# Side-chain changes in a minibinder against an NlpC/P60 domain

The target is an NlpC/P60 domain-containing protein from the Terrabacteria group, possibly a single domain of it: MASRSSYRLDELFQRTVQPLLGVPYRWGGASPSGFDCSGFTQYVYKKFDVSLPRTASQQFEKGTKVSTSSMQPGDLVFFDTGGGSISHVGIYMGAGKMAHAASGQGSVKINSIDWYLNHYRVVGVKRYL

The starting design is a 71-residue minibinder: SRYAAVIRAAKRLKKLYDEGKISEAQLRKYLYKIIKKAVKLEMDGEYADRKFSKIFGKHYPEVRDRYLEEQ

Predicted complex (target, then binder):
């Protein structure tokens, strides 16, 4: 049990994501030289000593299932952006925000998750912490 | 567009497979090369997922995942 106030998940993820903002989107990328969606989540979770698998589909196959109404900071949110299979993943940051590397955004950004929830099919949410 | 040639190559590859002119192993080998080319051309991964899933069905995510794991 985390009984210390310094272990707030929103603060931990904010600190980890902050230096990555603006890193360019690059399909196949998994480092600060460029990320795709699942390369970004993999890199962030490495800072928490959690080894995520490389692809969004694989990341969806593991972790604990969470309903969208019960999301907390750190949860991975998975979308089908129109191809009939999982094609995007982001990190829920709390307060209706998501950190992600999306090609349409050009780089790593924190956006309102509402646009994605309203425009794409949410495949599910997974918790790894 | 610069992606049109890659998409045409993908469609030709699928046609050869559907006609029985290449094996599943050959399909997967050449699809791997198409994905590598698309990545080098900086094709949008979400766009690629839509286009290649439509052309190759289940072969695409399996070969894509292998390619990404090997990077």
């Amino acid at each position: 049990m985390a009984s210390r106030s310094s272990y707030r998940l929103d603060e931990l993820f904010q600190r980890t994501v902050q230096p990555l903002l603006g890193v360019p989107y690059r399909w196949g990328g998994a480092s600060p030289s460029g990320f795709d969606c699942s390369g970004f989540t993999q890199y962030v979770y490495k800072k928490f000593d959690v080894s995520l698998p490389r692809t969004a589909s694989q990341q969806f196959e593991k972790g604990t299932k969470v309903s969208t109404s019960s999301m907390q900071p750190g949860d991975l949110v998975f979308f089908d952006t129109g191809g009939g299979s999982i094609s995007h993943v982001g990190i829920y940051m709390g307060a209706g925000k998501m950190a992600h590397a999306a090609s349409g955004q050009g780089s790593v950004k924190i956006n309102s998750i509402d646009w994605y929830l309203n425009h794409y099919r949410v495949v599910g949410v997974k918790r790894y912490l | 567009s610069r992606y049109a040639a890659v998409i045409r190559a993908a469609k030709r590859l699928k046609k050869l497979y559907d006609e029985g002119k290449i094996s599943e192993a050959q399909l997967r080998k050449y699809l791997y090369k198409i994905i590598k080319k698309a990545v080098k051309l900086e094709m949008d991964g979400e766009y690629a997922d839509r286009k290649f899933s439509k052309i190759f069905g289940k072969h695409y995510p399996e070969v894509r995942d292998r390619y990404l794991e090997e990077q």

Much of the site consists of target loops, which present aromatic Trp27, the Arg54–Thr55 pair and a glycine-rich stretch from Asp80 to Ser87. Target Gln58 and Ser103 lie in helices. Initially, binder Val39 (helix 2) and Ala48 (helix 3) touch target Trp27, helix 3 also meets the glycine-rich stretch, and helix 4 rests against target Thr55.

None of these binders has been made or assayed; structures and outcomes alike are computed.

## Trial 1: D65E

The sequence containing D65E is predicted to bind more loosely than the start. Binder Asp65, in helix 4, packs against target Thr55 and hydrogen-bonds to it. With glutamate, the binder has no reliable placement. Since the charge is unchanged, the extra methylene is the likely problem.

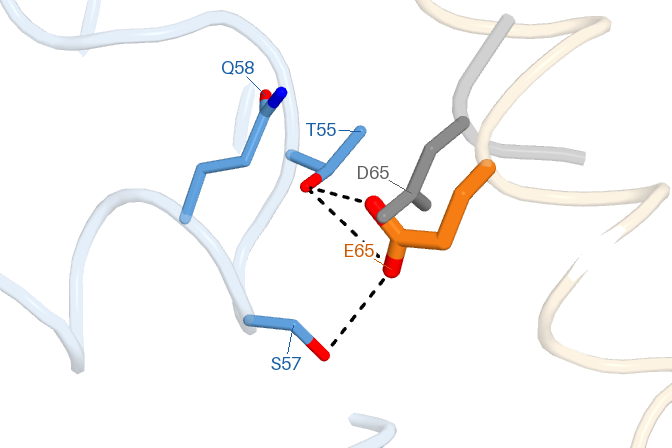
D65E beside target Thr55, Ser57 and Gln58, with the old side chain gray, the new one orange and target residues blue. Here and below, any dashes link polar atoms that lie close in one sampled model; the description keeps to bonds found in a majority of the models.

## Trial 2: G45T/L68I

Taken together, G45T/L68I appears to favor predicted binding strongly, and becomes the running best. Binder Gly45, in helix 3, only grazes target Tyr25 and Trp27. Threonine packs against both and against target Ser103, to which its backbone also hydrogen-bonds. In helix 4, binder residue 68 shifts from target Thr55 to Arg54.

Nearby, the backbone of binder Met43 gains a hydrogen bond to target Trp27. Binder Asp44 trades packing against target Ser103 for a bond to the Gly104 backbone, and binder Glu46 leaves target His88 for Thr81. Threonine plausibly fills space that glycine leaves empty, though either change could be responsible.

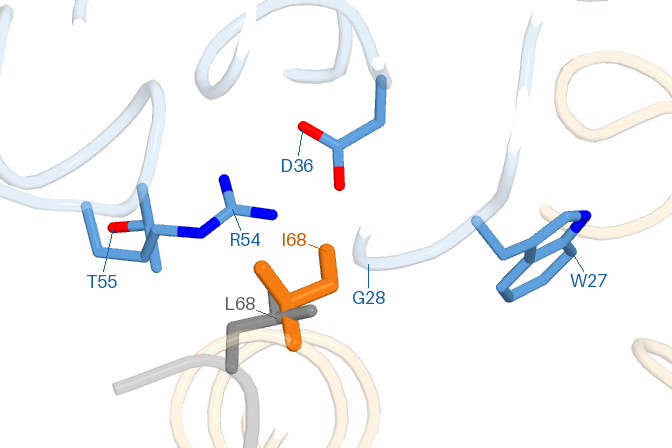
L68I among target Trp27, Gly28, Asp36, Arg54 and Thr55.

## Trial 3: I35T/Q71T

The predicted binding verdict on I35T/Q71T is much worse. Binder Ile35, in helix 2, lies against target Trp27, and the binder's terminal Gln71 against target Gly28. Both threonines scarcely reach those partners. Smaller side chains probably give up useful packing at one or both positions.

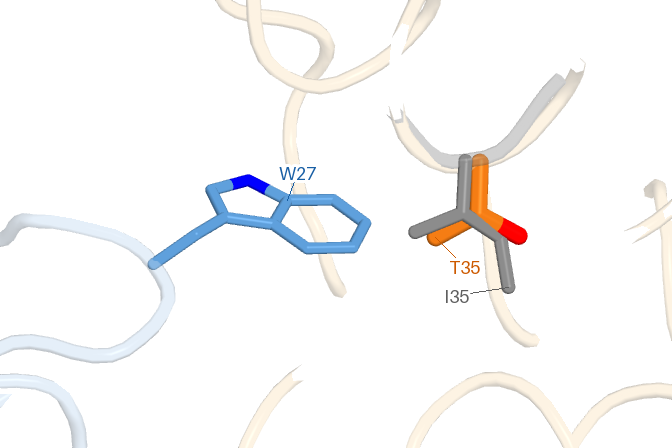
I35T next to target Trp27.

## Trial 4: I35L

With I35L, interaction with the target is expected to be favored, and the change joins the running best. Both isomers pack against target Trp27. Leucine branches farther from the backbone and may fit the indole ring differently, but the contacts do not explain the gain.

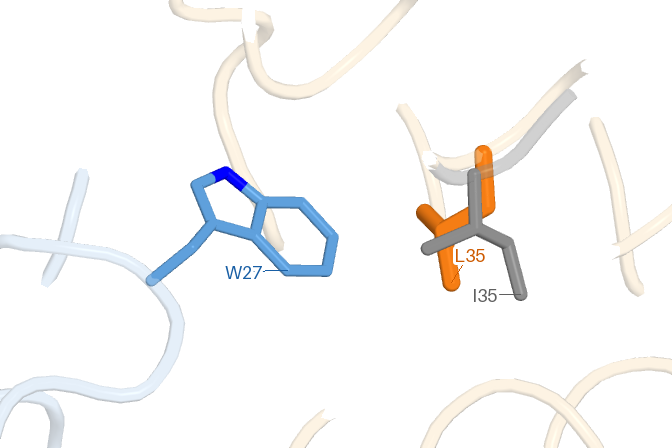
I35L next to target Trp27.

## Trial 5: D65S/I68T

The sequence containing D65S/I68T is predicted to bind far more loosely. In the running best, binder Asp65 touches target Thr55 and binder Ile68 touches target Arg54. The variant cannot be placed with confidence. Helix 4 loses both a carboxylate and some nonpolar surface, and either loss might matter.

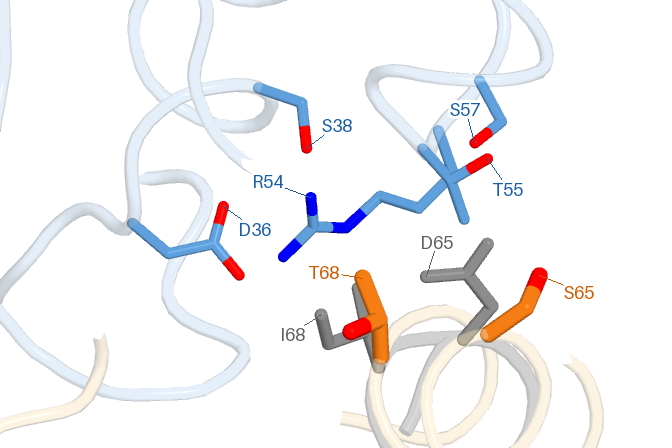
D65S/I68T laid onto the earlier pose, near target Arg54, Thr55 and Ser57.

## Trial 6: D44E/A48V

As a pair, D44E/A48V appears to disfavor modelled binding strongly. From its loop, binder Asp44 hydrogen-bonds to target Ser103 and the Gly104 backbone, while binder Ala48 sits against target Trp27. Enlarging both leaves the binding arrangement uncertain. Glutamate may overshoot its partners, or valine may crowd the ring.

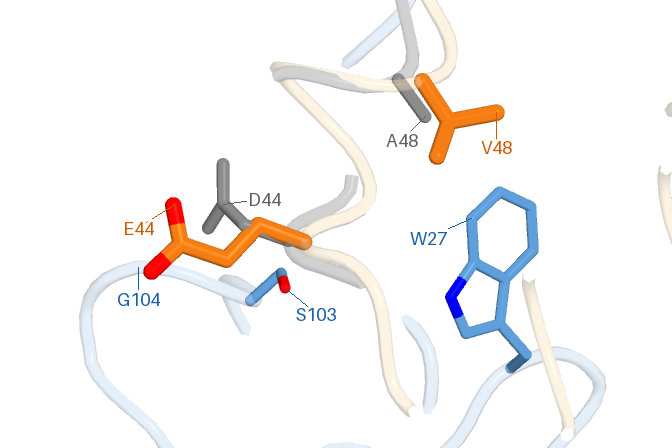
D44E/A48V with target Trp27, Ser103 and Gly104.

## Trial 7: D49Q/E69M

For D49Q/E69M, the computed verdict is improved binding, and both changes are carried forward. Binder Asp49, in helix 3, hydrogen-bonds to the backbone of target Gly83 but lies near target Asp80, another negative charge. Neutral glutamine bonds to the target's Gly82 and Ser85 backbones and Ser85 side chain, and packs against its Gly82 and Ser87.

At binder position 69, methionine keeps the packing against target Thr55 but gives up glutamate's hydrogen bond to target Gln58. Binder Glu46 also loses target Thr81, and binder Ser53 its bond to target Gly83. Relieved repulsion and an amide suited to exposed backbone could outweigh these losses, although D49Q is never tested alone.

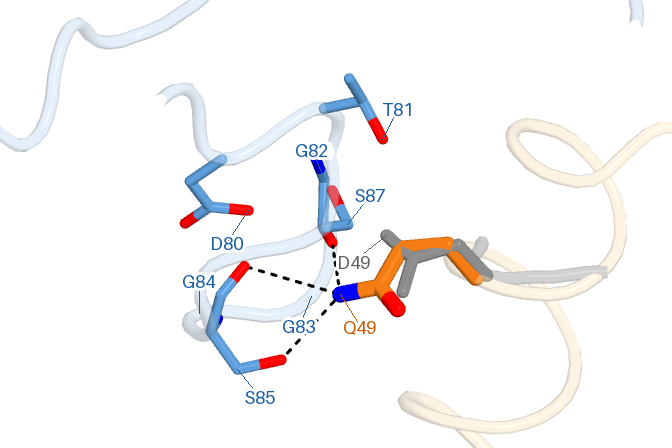
D49Q along the target loop from Asp80 to Ser87.

## Trial 8: R64A/I68T

Under R64A/I68T, interaction is predicted to be strongly disfavored. Binder Arg64 reaches from helix 4 to hydrogen-bond with the backbone of target Ile86, which alanine's side chain cannot do. Binder Thr68 offers target Arg54 less hydrocarbon than isoleucine does. No dependable pose emerges, perhaps because helix 4 is loosened at both places.

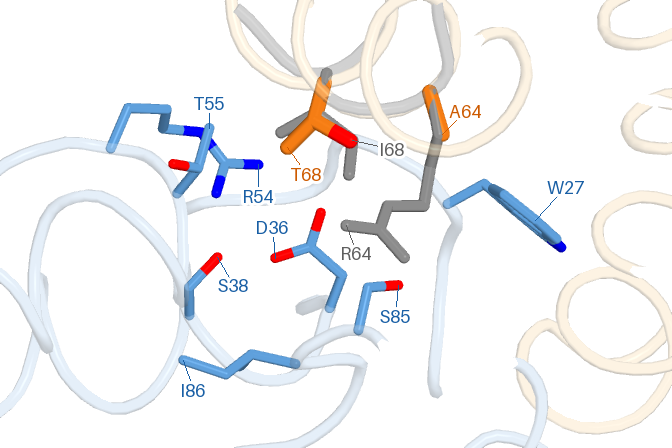
R64A/I68T superimposed on the earlier pose, near target Arg54, Thr55 and Ile86.

## Trial 9: E46Y/P61A

The sequence containing E46Y/P61A is expected to bind much more weakly. Binder Glu46, in helix 3, packs against and hydrogen-bonds to target Tyr120; tyrosine instead lies against target Ser103 and Gly104. In helix 4, replacing binder Pro61 nearly removes contact with target Ser85.

Binder Ala38 gains contact with target Trp27, and binder Gln49 bonds to target Tyr25 and Trp27, but binder Met43 and Asp44 lose their hydrogen bonds to the target. The interface seems to shift, with the new contacts failing to compensate.

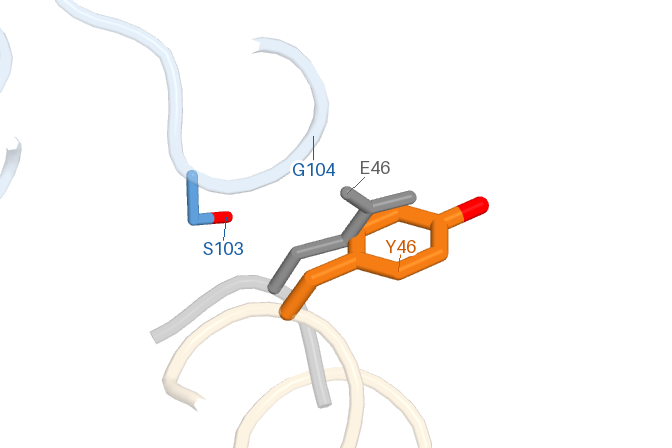
E46Y near target Ser103 and Gly104, with the old binder laid onto the new pose.

## Trial 10: V39F/I68V

Taken together, V39F/I68V appears to weaken predicted binding greatly. Binder Val39 rests against target Trp27 and binder Ile68 against target Arg54, whereas the variant's position is unresolved. Phenylalanine could be too bulky for the first contact, or valine too short for the second.

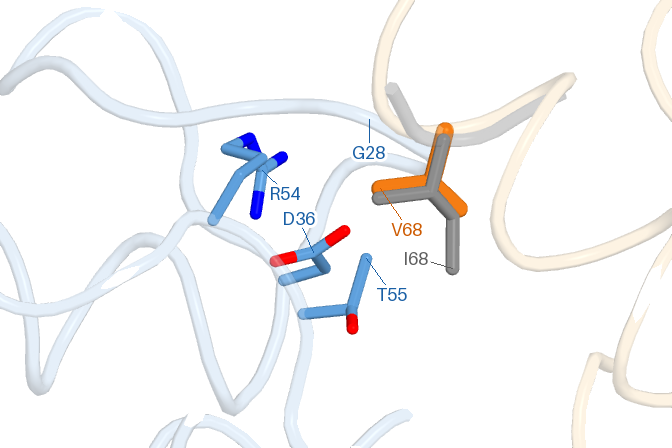
I68V among target Gly28, Asp36, Arg54 and Thr55.

## Trial 11: I68A/M69F

The modelled verdict on I68A/M69F is greatly worsened binding. Binder Ile68 and Met69 cover target Arg54 and Thr55, respectively, and their replacements yield no trustworthy complex. Both new residues are nonpolar, suggesting that this patch needs the proper shape as well as hydrophobicity.

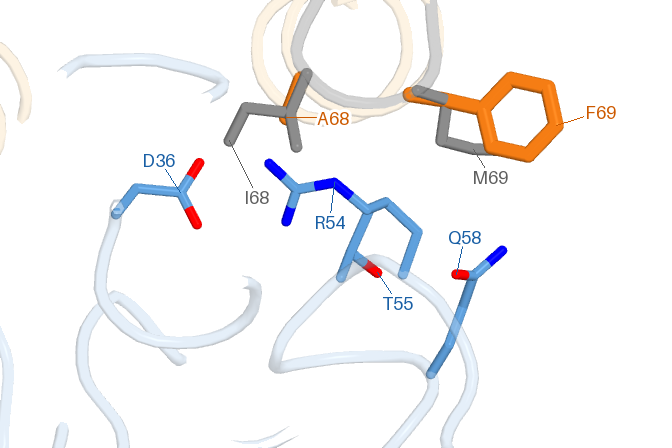
I68A/M69F laid onto the earlier pose, beside target Arg54, Thr55 and Gln58.

## Trial 12: S53T/M69L

With S53T/M69L, interaction is expected to be disfavored. Binder residue 53, in helix 3, touches target Gly83 as either serine or threonine. Binder Leu69 retains methionine's contact with target Thr55 and adds target Arg54. These contacts leave the decline unexplained: touching more residues need not mean fitting better.

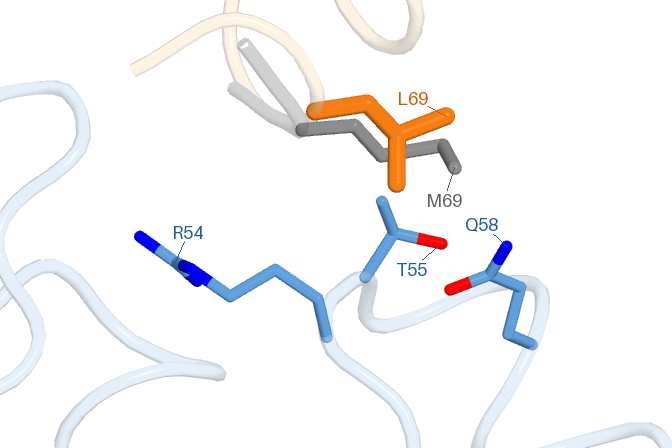
M69L beside target Arg54, Thr55 and Gln58.

## Trial 13: D65H/M69A

The sequence containing D65H/M69A is computed to bind far less tightly. Binder Asp65 now hydrogen-bonds to target Ser57, and both it and binder Met69 pack against target Thr55. The variant has no convincing placement. Histidine's ring may not reproduce aspartate's bonding geometry, and alanine removes most of methionine's packing surface.

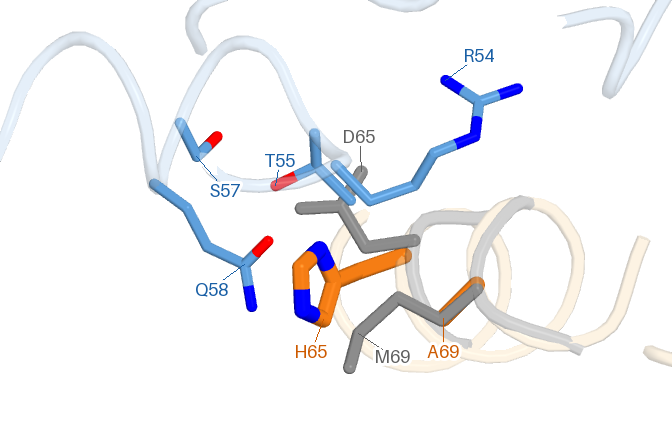
D65H/M69A superimposed on the earlier pose, near target Thr55, Ser57 and Gln58.

## Trial 14: A48E

Taken on its own, A48E appears to disfavor predicted binding strongly. The methyl group of binder Ala48 lies against target Trp27, and with glutamate the binder no longer docks reliably. A snug, nonpolar space would account for this, and would also fit the result with valine in trial 6.

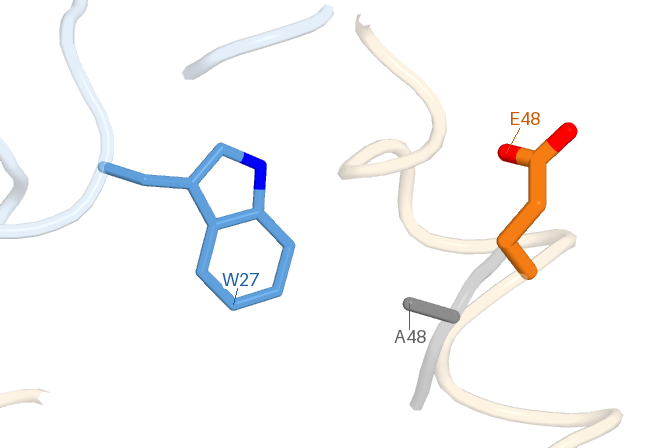
A48E laid onto the earlier pose, beside target Trp27.

## Trial 15: Q71E

The predicted verdict on Q71E is much poorer binding. Binder Gln71 packs against target Gly28, while glutamate keeps no consistent contact. The two are similar in size, so the cause may be added negative charge at the chain's end or loss of the amide.

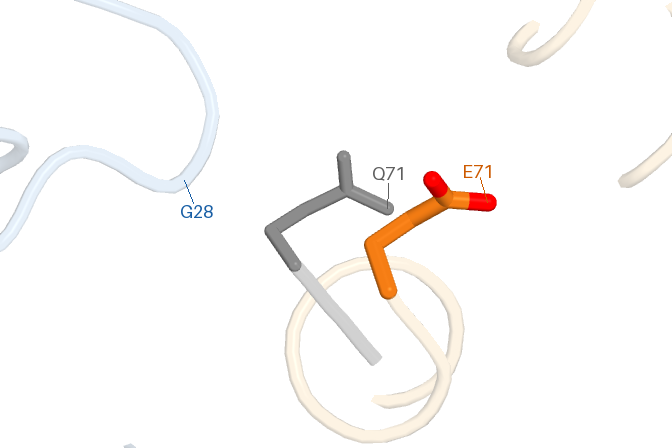
Q71E near target Gly28.

## Trial 16: E46I/S53K

Under E46I/S53K, interaction is expected to be strongly disfavored. Binder Ile46 touches target Thr81 and Tyr120 but lacks glutamate's hydrogen bond to the latter. Binder Lys53 keeps contact with target Gly83 and adds a bond to its backbone. Elsewhere, binder Ile68 gains target Gly28, and binder Pro61 loses target Ser85. The missing bond to target Tyr120, shared with trial 9, is a plausible but unisolated cause.

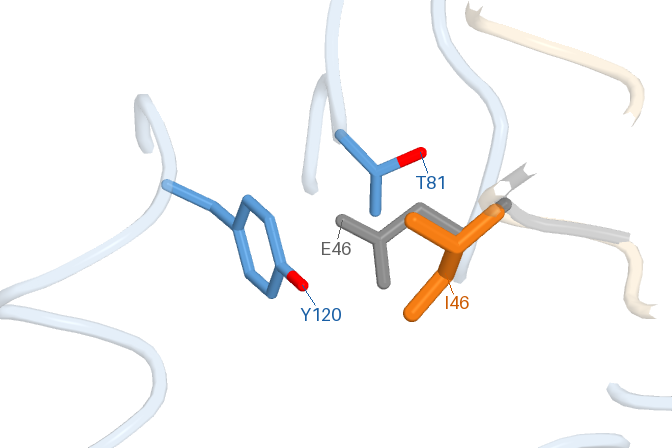
E46I with target Thr81 and Tyr120.

## Trial 17: L35I

The sequence containing L35I is predicted to bind about as tightly as the running best, which keeps leucine. Either side chain contacts target Trp27. This reversal tempers trial 4: leucine's advantage may depend on the surrounding sequence, or be less secure than it first seems.

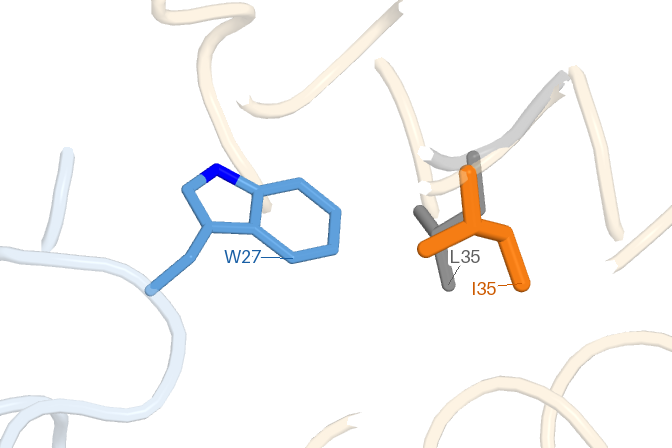
L35I next to target Trp27.

## Trial 18: T45Y/I68E

In combination, T45Y/I68E appears to disfavor computed binding heavily. Binder Thr45 nestles among target Tyr25, Trp27 and Ser103, where tyrosine may not fit. Glutamate at binder position 68 could in principle pair with target Arg54, yet no credible pose results. Isoleucine's packing may be worth more, or tyrosine may mask any benefit.

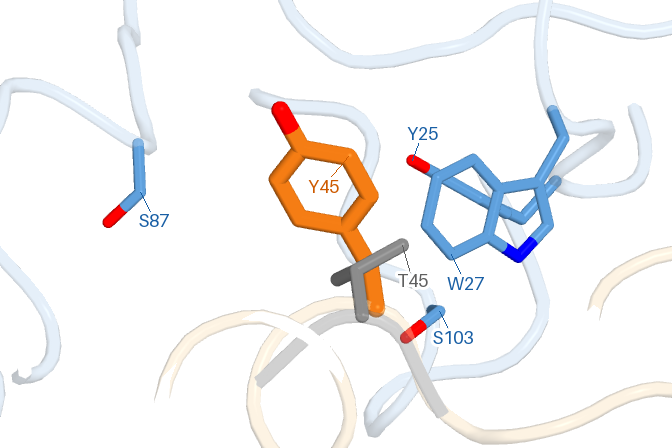
T45Y laid onto the earlier pose, among target Tyr25, Trp27, Ser87 and Ser103.

## Trial 19: Q49L/M69S

For Q49L/M69S, the modelled verdict is far worse binding. Leucine cannot make the side-chain hydrogen bonds of binder Gln49 to target Gly82 and Ser85, and merely packs against target Gly83. Binder Ser69 only brushes target Arg54 and Thr55, while binder Glu46 shifts its packing from target Tyr120 to Thr81. Lost polar bonds and lost packing could both contribute.

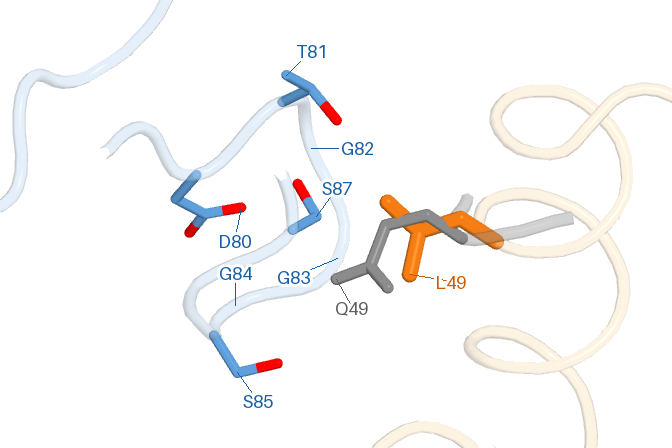
Q49L along the target loop from Asp80 to Ser87.

## The resulting design: I35L/G45T/D49Q/L68I/E69M

The overall best design comes from trial 7. It has a confidently modelled interface and is predicted to bind far better than the start.

Its sequence is: SRYAAVIRAAKRLKKLYDEGKISEAQLRKYLYKILKKAVKLEMDTEYAQRKFSKIFGKHYPEVRDRYIMEQ

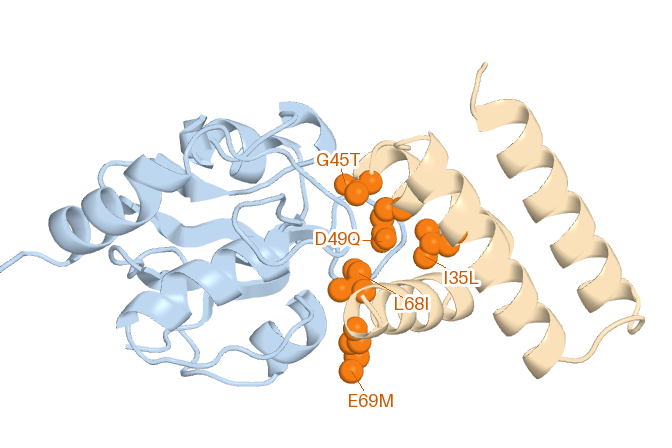
The final complex, with the target pale blue, the binder pale orange and side chains that differ from the start as orange spheres.

## What this target wants from a binder

Around target Trp27, the predictions favor close packing from modestly sized binder residues: leucine or isoleucine at 35, Val39, Thr45 and little Ala48, supported by a backbone hydrogen bond from Met43.

They favor polar binder side chains where the target offers hydrogen bonds: Asp44 for target Ser103 and Gly104, Glu46 for target Tyr120, and Arg64 for the backbone of target Ile86. Facing the glycine-rich loop and its acidic Asp80, the neutral amide of binder Gln49 appears preferable to an acid or a hydrocarbon.

Along the target's Arg54 to Ser57, they favor the binder's short Asp65 beside nonpolar Ile68 and Met69, with neutral Gln71 reaching target Gly28.

The clearest change to avoid is glutamate at binder position 48, 65 or 71, each tested alone. Aromatic residues at 39, 45, 46 or 69 and smaller residues at 68 or 69 also accompany large predicted losses, though always alongside another change, so those warnings are less certain.